# Fitting a minibinder to a hemerythrin-like protein

A largely helical surface that mixes aromatic rings with charged and hydrogen-bonding groups poses an awkward chemical problem: a binder must cover the greasy parts without stranding polar atoms away from water. Here that surface belonged to the hemerythrin-like domain-containing protein of *Avrilella dinanensis*, and its partner was a 64-residue helical minibinder.

Target sequence: MIVPTSQSLKDLIKTDYHCVYVFSSSLREYLKTESDLTKVNEYAQWFWKEYFEEQCLVEEQFFALHLSEDLPDFKKILAQHRRLKRLFTSPKNLFKALNRIEEELDAHLKFEERTLKFWLKDKTIRMKNHVDWHDFESINREYFQKKRKVSP

Starting binder: MTKEELAKLSKEELRRRYNQVFQYWQHYLAFVEIFPGAPLAEAYRADVAAYEREMDDVLEELSK

Backbone model:
């Protein structure tokens, strides 16, 4: 039996920051260099569909196990997820939406990190061994095997 | 991480590392596939290859 620890959550946060950083830096660089917005949007759509939408759902499910949806900071996280979803999926102006995504995604992660650290310190959230986490690791292993390109 | 460093990890730590490296690999690969001619894609191809090697090494260690 694997006992969940604050280190497991810390590793998840670190992974999210790195992945978002890769996306955000690449997005900003291509917006600065006047790259084809169609390609830039294709990259943003990949990020949303293949990574961030699922991450938001997993996070919401995890927090809902421990928190009331009436808790102000949880409501704020949910609202930020809905806002980001709208920017990714329903932009009125593509260039403006892509710039807003970079800015608002960074702010969201900073807020989420601070809030989660507080909830762990205050014992609002207590880590447990969690079956959903093990299933997530198994799914990622299978996904890699299927998505791996033929080796160079 | 090197194979030597991985050998010191517990199975739980190895599974967490696999997931982390998988996410890194996925993100660099997506960029390379969408912008294959971009200057940054050349640097990212090295990252993709390194993460693929590390994922293989982690799976090997988990199988022991």
């Amino acid at each position: 039996m694997i006992v969940p620890t604050s280190q497991s959550l810390k590793d998840l946060i670190k992974t999210d920051y790195h992945c978002v950083y890769v996306f955000s830096s690449s997005l900003r660089e291509y917006l600065k260099t006047e790259s084809d917005l169609t390609k830039v949007n294709e990259y943003a759509q990949w990020f949303w569909k293949e990574y961030f939408e699922e991450q938001c759902l997993v996070e919401e499910q995890f927090f809902a196990l421990h928190l009331s949806e009436d808790l102000p900071d949880f409501k704020k996280i949910l609202a930020q997820h809905r806002r980001l979803k709208r920017l990714f999926t329903s932009p009125k102006n593509l260039f403006k939406a892509l710039n807003r995504i970079e800015e608002e995604l960074d702010a969201h992660l900073k807020f989420e990190e601070r809030t989660l650290k507080f909830w762990l310190k205050d014992k609002t959230i207590r880590m447990k061994n969690h079956v959903d986490w093990h299933d997530f690791e198994s799914i990622n292993r299978e996904y890699f095997q299927k998505k791996r390109k033929v080796s160079p | 991480m090197t194979k030597e460093e991985l050998a010191k990890l517990s199975k739980e730590e190895l599974r967490r590392r696999y997931n982390q490296v998988f996410q890194y690999w996925q993100h660099y690969l997506a960029f390379v596939e969408i912008f294959p001619g971009a200057p940054l894609a050349e640097a990212y191809r090295a990252d993709v290859a390194a993460y693929e090697r590390e994922m293989d090494d982690v799976l090997e260690e988990l199988s022991k």

A script chose the swaps, and each mutant was built on and compared with the incumbent, the best design up to that point. All structures and binding outcomes were predicted, not measured.

## F22L

F22L appeared to leave predicted affinity higher. On the binder's second helix, F22 had rested against target N140, Y143 and F144. The pose shifted, and leucine met target F144, Q145 and R148, while binder N19 lost its hydrogen bond to target N140. The gain may have reflected the new seating more than leucine itself. This mutant became the incumbent.

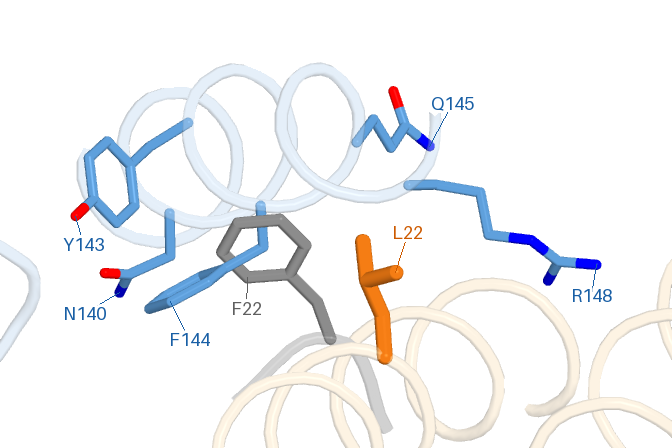
F22L beside target N140, Y143, F144, Q145 and R148, with the old side chain gray, the new one orange and target residues blue. The close-ups each come from a single predicted structure, whose polar contacts are dashed; the discussion ignores those that don't recur across predictions.

## Y28H

With Y28H, predicted binding went down. The second-helix tyrosine had touched target V22 and hydrogen-bonded to target H18. Histidine kept only the V22 contact, probably because it was too short to reach where the hydroxyl had been.

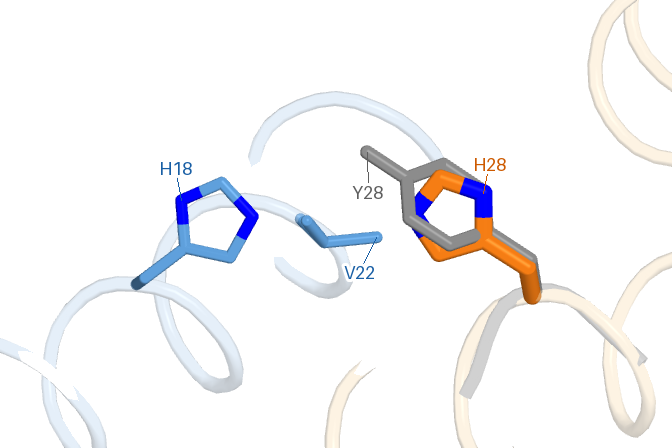
Y28H with target H18 and V22.

## H27Y

When H27Y was applied, modelled binding weakened sharply. Binder H27, midway along the interface helix, had nestled among target C19, W46, F47 and Y51. The mutant could not be placed reliably, so crowding of that pocket by the larger ring was only an inference.

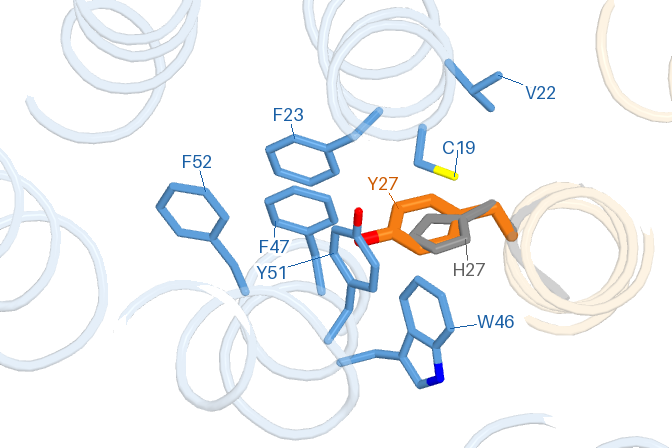
H27Y laid onto the earlier pose, among target C19, V22, W46, F47 and Y51.

## A30P

What A30P did was lower predicted affinity greatly. Binder A30 had lain against target W46, and the mutant found no dependable pose. Proline lacks an amide hydrogen and likely distorted the second helix.

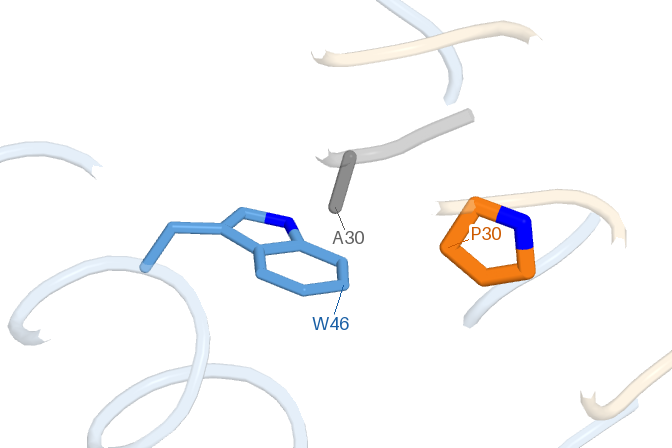
A30P beside target W46.

## Y28A

Under Y28A, computed affinity went down, and the binder's placement became uncertain. Alanine offered neither a ring for target V22 nor a hydroxyl for target H18. Together with the histidine result, this suggested that the position needed tyrosine's full reach.

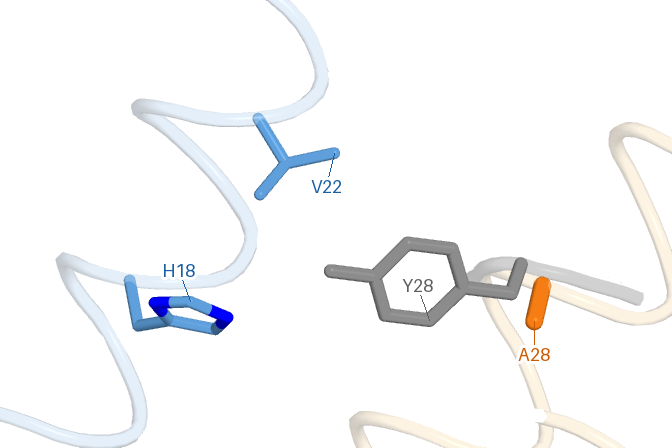
Y28A with target H18 and V22.

## Y24F + I34L + M55S

Y24F + I34L + M55S seemed to leave predicted affinity about where it was. Binder F24 still touched target T15, H18 and C19, and binder L34 preserved the contacts with target K39, E42 and Y43, as might be expected of conservative swaps. On the third helix, serine gave up methionine's contact with target R148, and the pose moved. None of these swaps was kept.

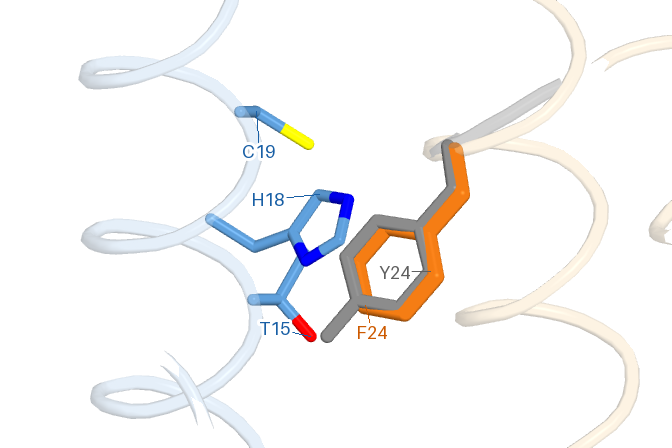
Y24F near target T15, H18 and C19, with the old binder laid onto the new pose.

## H27D

With H27D, predicted binding fell steeply, and no trustworthy pose emerged. Aspartate would have carried a negative charge in among target C19, W46, F47 and Y51, where probably little could repay the cost of stripping away its water.

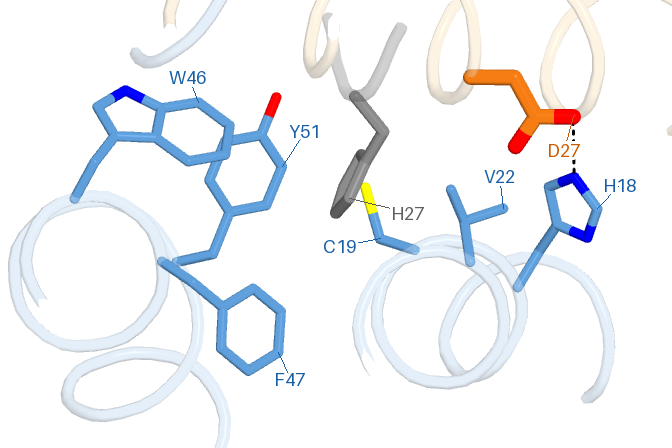
H27D among target H18, C19, V22, W46, F47 and Y51.

## Y44K

Once Y44K was applied, the modelled hold on the target weakened greatly. From the binder's third helix, Y44 had touched target V22 and hydrogen-bonded to target S26. The mutant had no settled placement, but a flexible, charged chain seemed a poor substitute for a rigid ring bearing a hydroxyl.

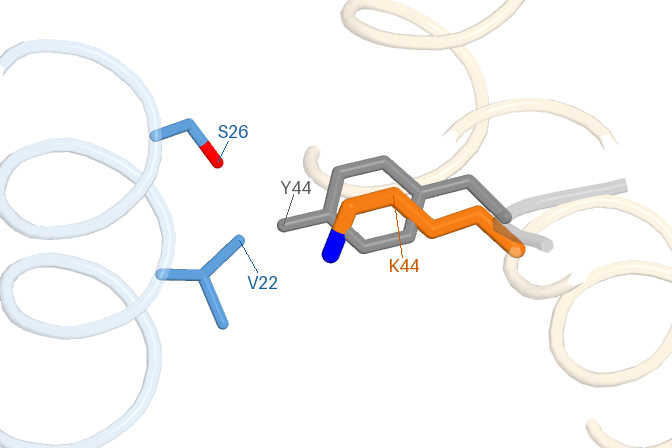
Y44K with target V22 and S26.

## Y18F

What Y18F did for this binder was raise its predicted affinity. The second-helix tyrosine had only grazed target Q145 and R148, whereas phenylalanine settled against target F136, N140 and Y143. The pose shifted, bringing binder R15 to target W133 and binder L22 to target Y143. Losing the hydroxyl plausibly made the ring easier to bury. Y18F joined F22L in the incumbent.

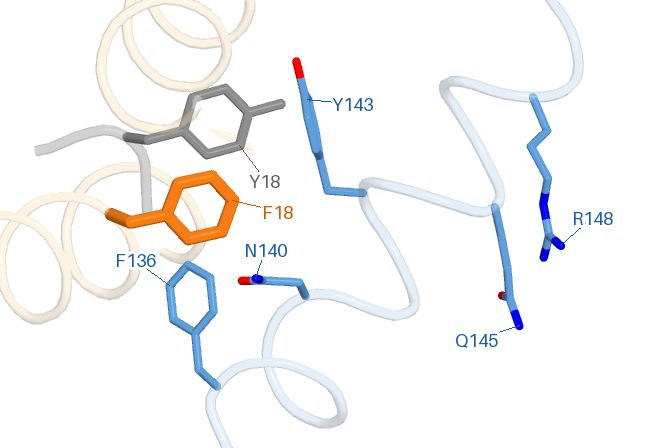
Y18F with target F136, N140, Y143, Q145 and R148.

## L40S

Under L40S, expected affinity dropped a long way. Binder L40, near the start of the third helix, had leaned on target S26. Small, polar serine may have removed useful nonpolar cover, although the mutant's pose was too uncertain to show this.

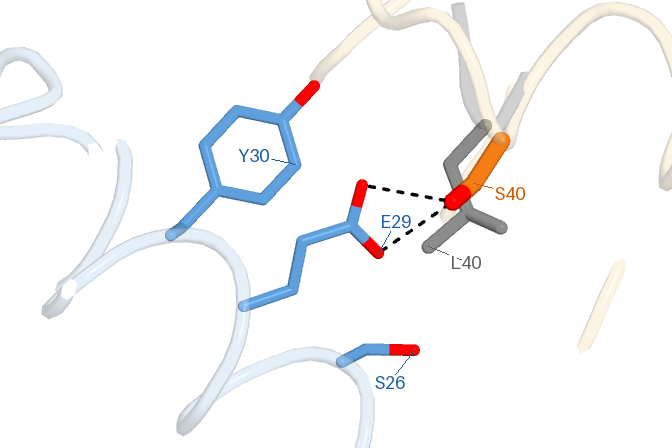
L40S near target S26, E29 and Y30.

## L22Y

L22Y appeared to leave computed affinity higher. Leucine had by then been touching target I139 and Y143. Tyrosine retained both and hydrogen-bonded to target E142 and K146, while binder N19 gained a hydrogen bond to the backbone of target H134. Tyrosine apparently suited this border between greasy and charged surface, offering a hydroxyl that the original phenylalanine had lacked. Y22 replaced L22 in the incumbent.

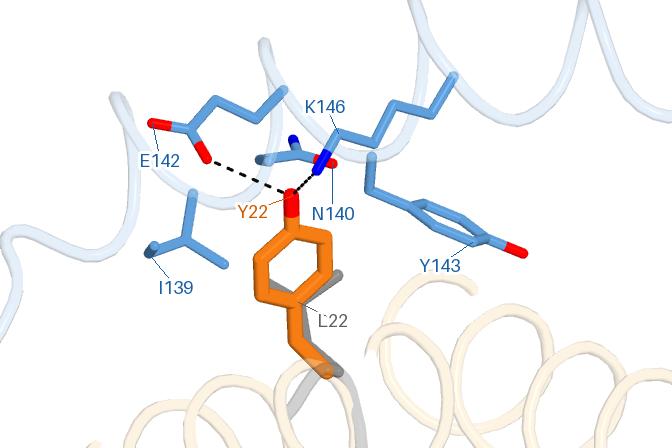
L22Y among target I139, N140, E142, Y143 and K146.

## L59E

With L59E, modelled binding went down sharply. The third-helix leucine had contacted target F136 and Y143, but glutamate merely brushed target R148. The pose shifted, and binder R15 and F18 also lost target F136, suggesting that the charge had unsettled a shared hydrophobic cluster.

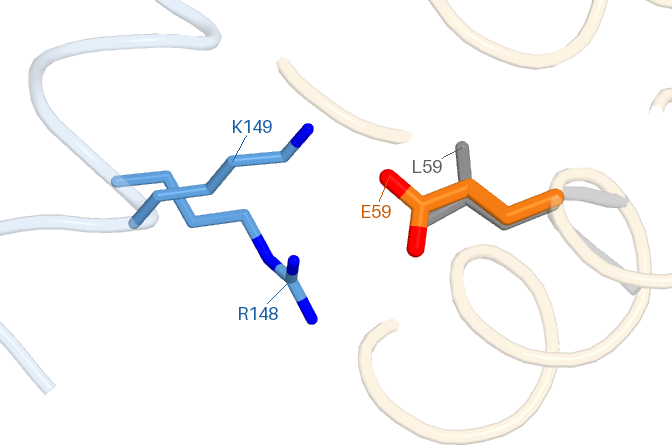
L59E near target R148 and K149, with the old binder laid onto the new pose.

## F35M

When F35M was applied, predicted binding persisted essentially unchanged. In the loop after the binder's second helix, methionine kept phenylalanine's contacts with target K39 and V40 but lost target Y30 and Y43. Binder P39 and L40 picked up target Y30, perhaps in compensation. The incumbent stood.

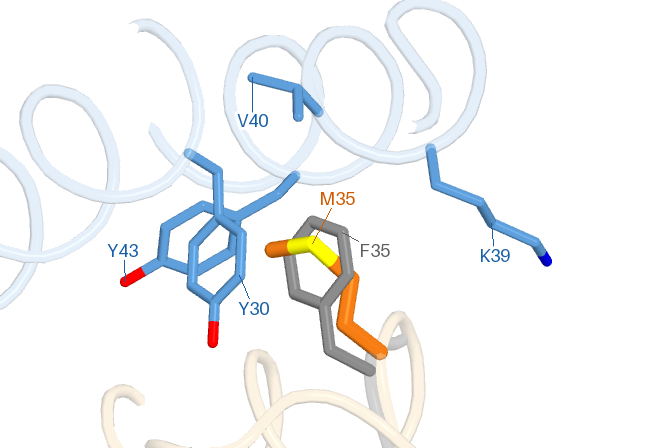
F35M with target Y30, K39, V40 and Y43.

## Q23R

The effect of Q23R was to lower predicted affinity greatly. On the second helix, arginine kept glutamine's contacts with target T15 and Y51 and its hydrogen bond to target H134, but lost target W133. Binder R16 also stopped resting on target Q7, and binder Q26 lost a hydrogen bond to target K146. Extra length and charge may have fitted poorly, though these modest changes did not fully explain so large a fall.

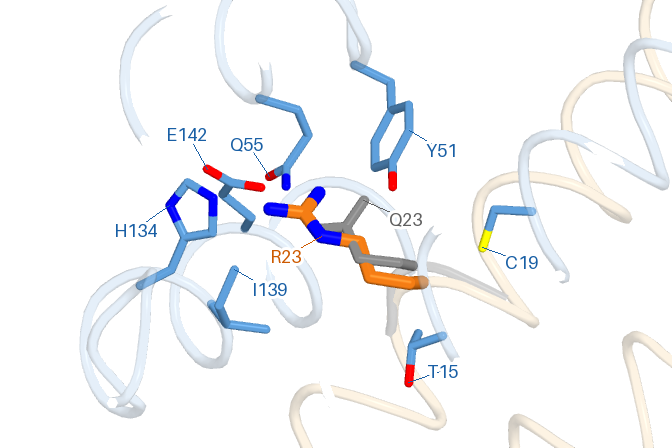
Q23R near target T15, Y51, H134, I139 and E142.

## H27I + F35M + R53E

Under H27I + F35M + R53E, modelled affinity went up. Isoleucine retained histidine's pocket neighbors, added target V22 and made a backbone hydrogen bond to target Y43. Binder M35 touched target Y30, K39 and V40, while position 53, on the third helix, had no lasting target contact before or after.

F35M alone had been neutral, so better hydrophobic filling by binder I27 was a plausible reading, but neither H27I nor R53E was tested alone. All three swaps were carried forward.

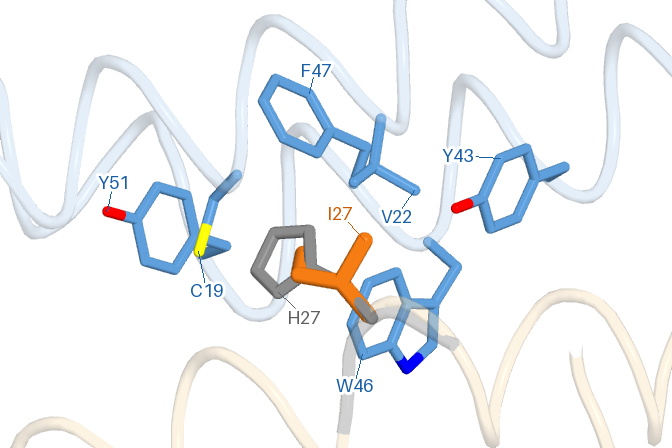
H27I among target C19, V22, Y43, W46, F47 and Y51.

## F31Y

F31Y seemed to leave expected affinity much as it was. This second-helix ring still met target S26 and Y43 but lost target Y30, and its new hydroxyl found no hydrogen bond to the target. The incumbent kept F31.

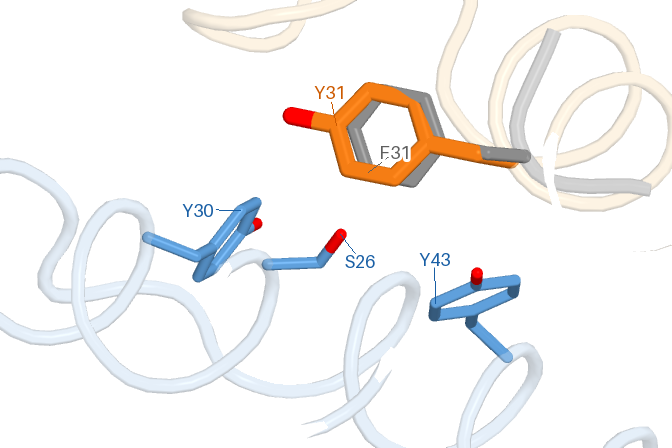
F31Y with target S26, Y30 and Y43.

## R15L + Q20E + I27T

With R15L + Q20E + I27T, all on the second helix, predicted binding went down. Leucine kept target F136 and added target V131 and W133. Glutamate traded hydrogen bonds to target T15 and the D11 backbone for a salt bridge with target K14, but sat near the like charge of D11. Threonine lost target W46, F47 and Y51. Either the repulsion or the underfilled pocket could have been responsible, and the swaps were discarded together.

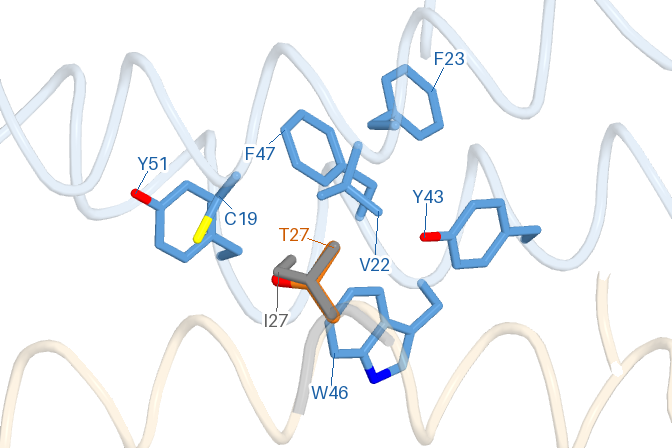
I27T among target C19, V22, Y43, W46, F47 and Y51.

## Y44I

When Y44I was applied, computed binding weakened severely. Isoleucine lost tyrosine's contact with target V22 and its hydrogen bond to target S26, and distant binder R16 let go of target S6 and Q7. Since lysine had also fared badly, the position seemed to need tyrosine's shape and hydroxyl more than length or greasiness alone.

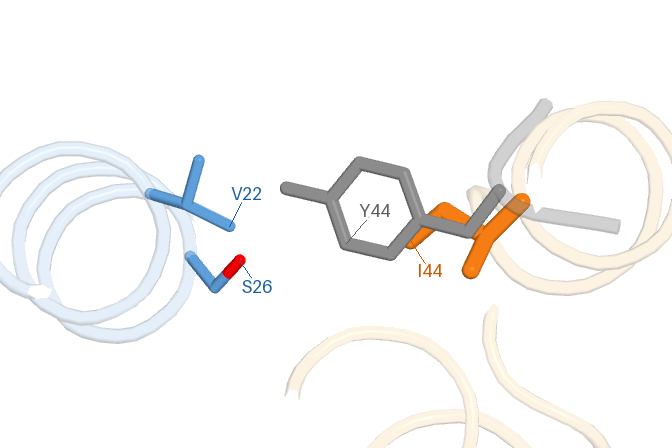
Y44I with target V22 and S26.

## The resulting binder

The best design carried Y18F + F22Y + H27I + F35M + R53E. It was predicted to bind far better than the start, and its interface was modelled with confidence.

Final binder: MTKEELAKLSKEELRRRFNQVYQYWQIYLAFVEIMPGAPLAEAYRADVAAYEEEMDDVLEELSK

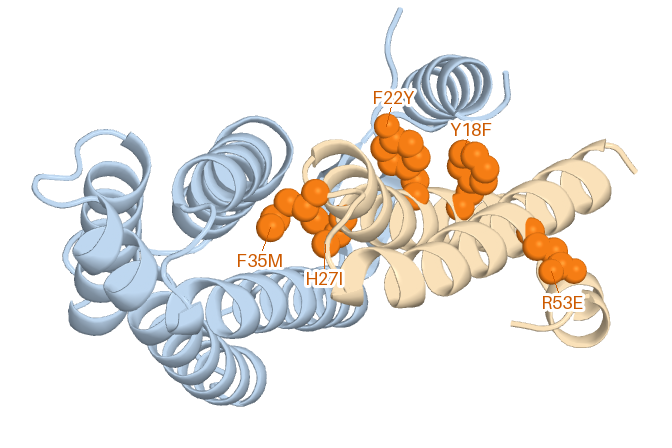
The whole final complex, with the target pale blue, the binder pale orange and side chains that differ from the start as orange spheres.

## What the target wanted

The predictions favored a compact, uncharged side chain at binder position 27, in the pocket lined by target W46, F47 and Y51. Isoleucine occupied it in the best design, while tyrosine and aspartate were strongly disfavored. Around target F136 and Y143, they favored nonpolar binder F18 and L59, with binder Y22 reaching the charged rim at target E142 and K146.

They also favored tyrosines at binder positions 28 and 44, covering target V22 while hydrogen-bonding to target H18 and S26 respectively, along with glutamine at binder position 23 and leucine at 40. Binder positions 24, 31, 34 and 35 tolerated conservative swaps. The changes to avoid were new charge at binder positions 23, 27, 44 or 59, smaller side chains at 28, 40 or 44, and proline within the second helix.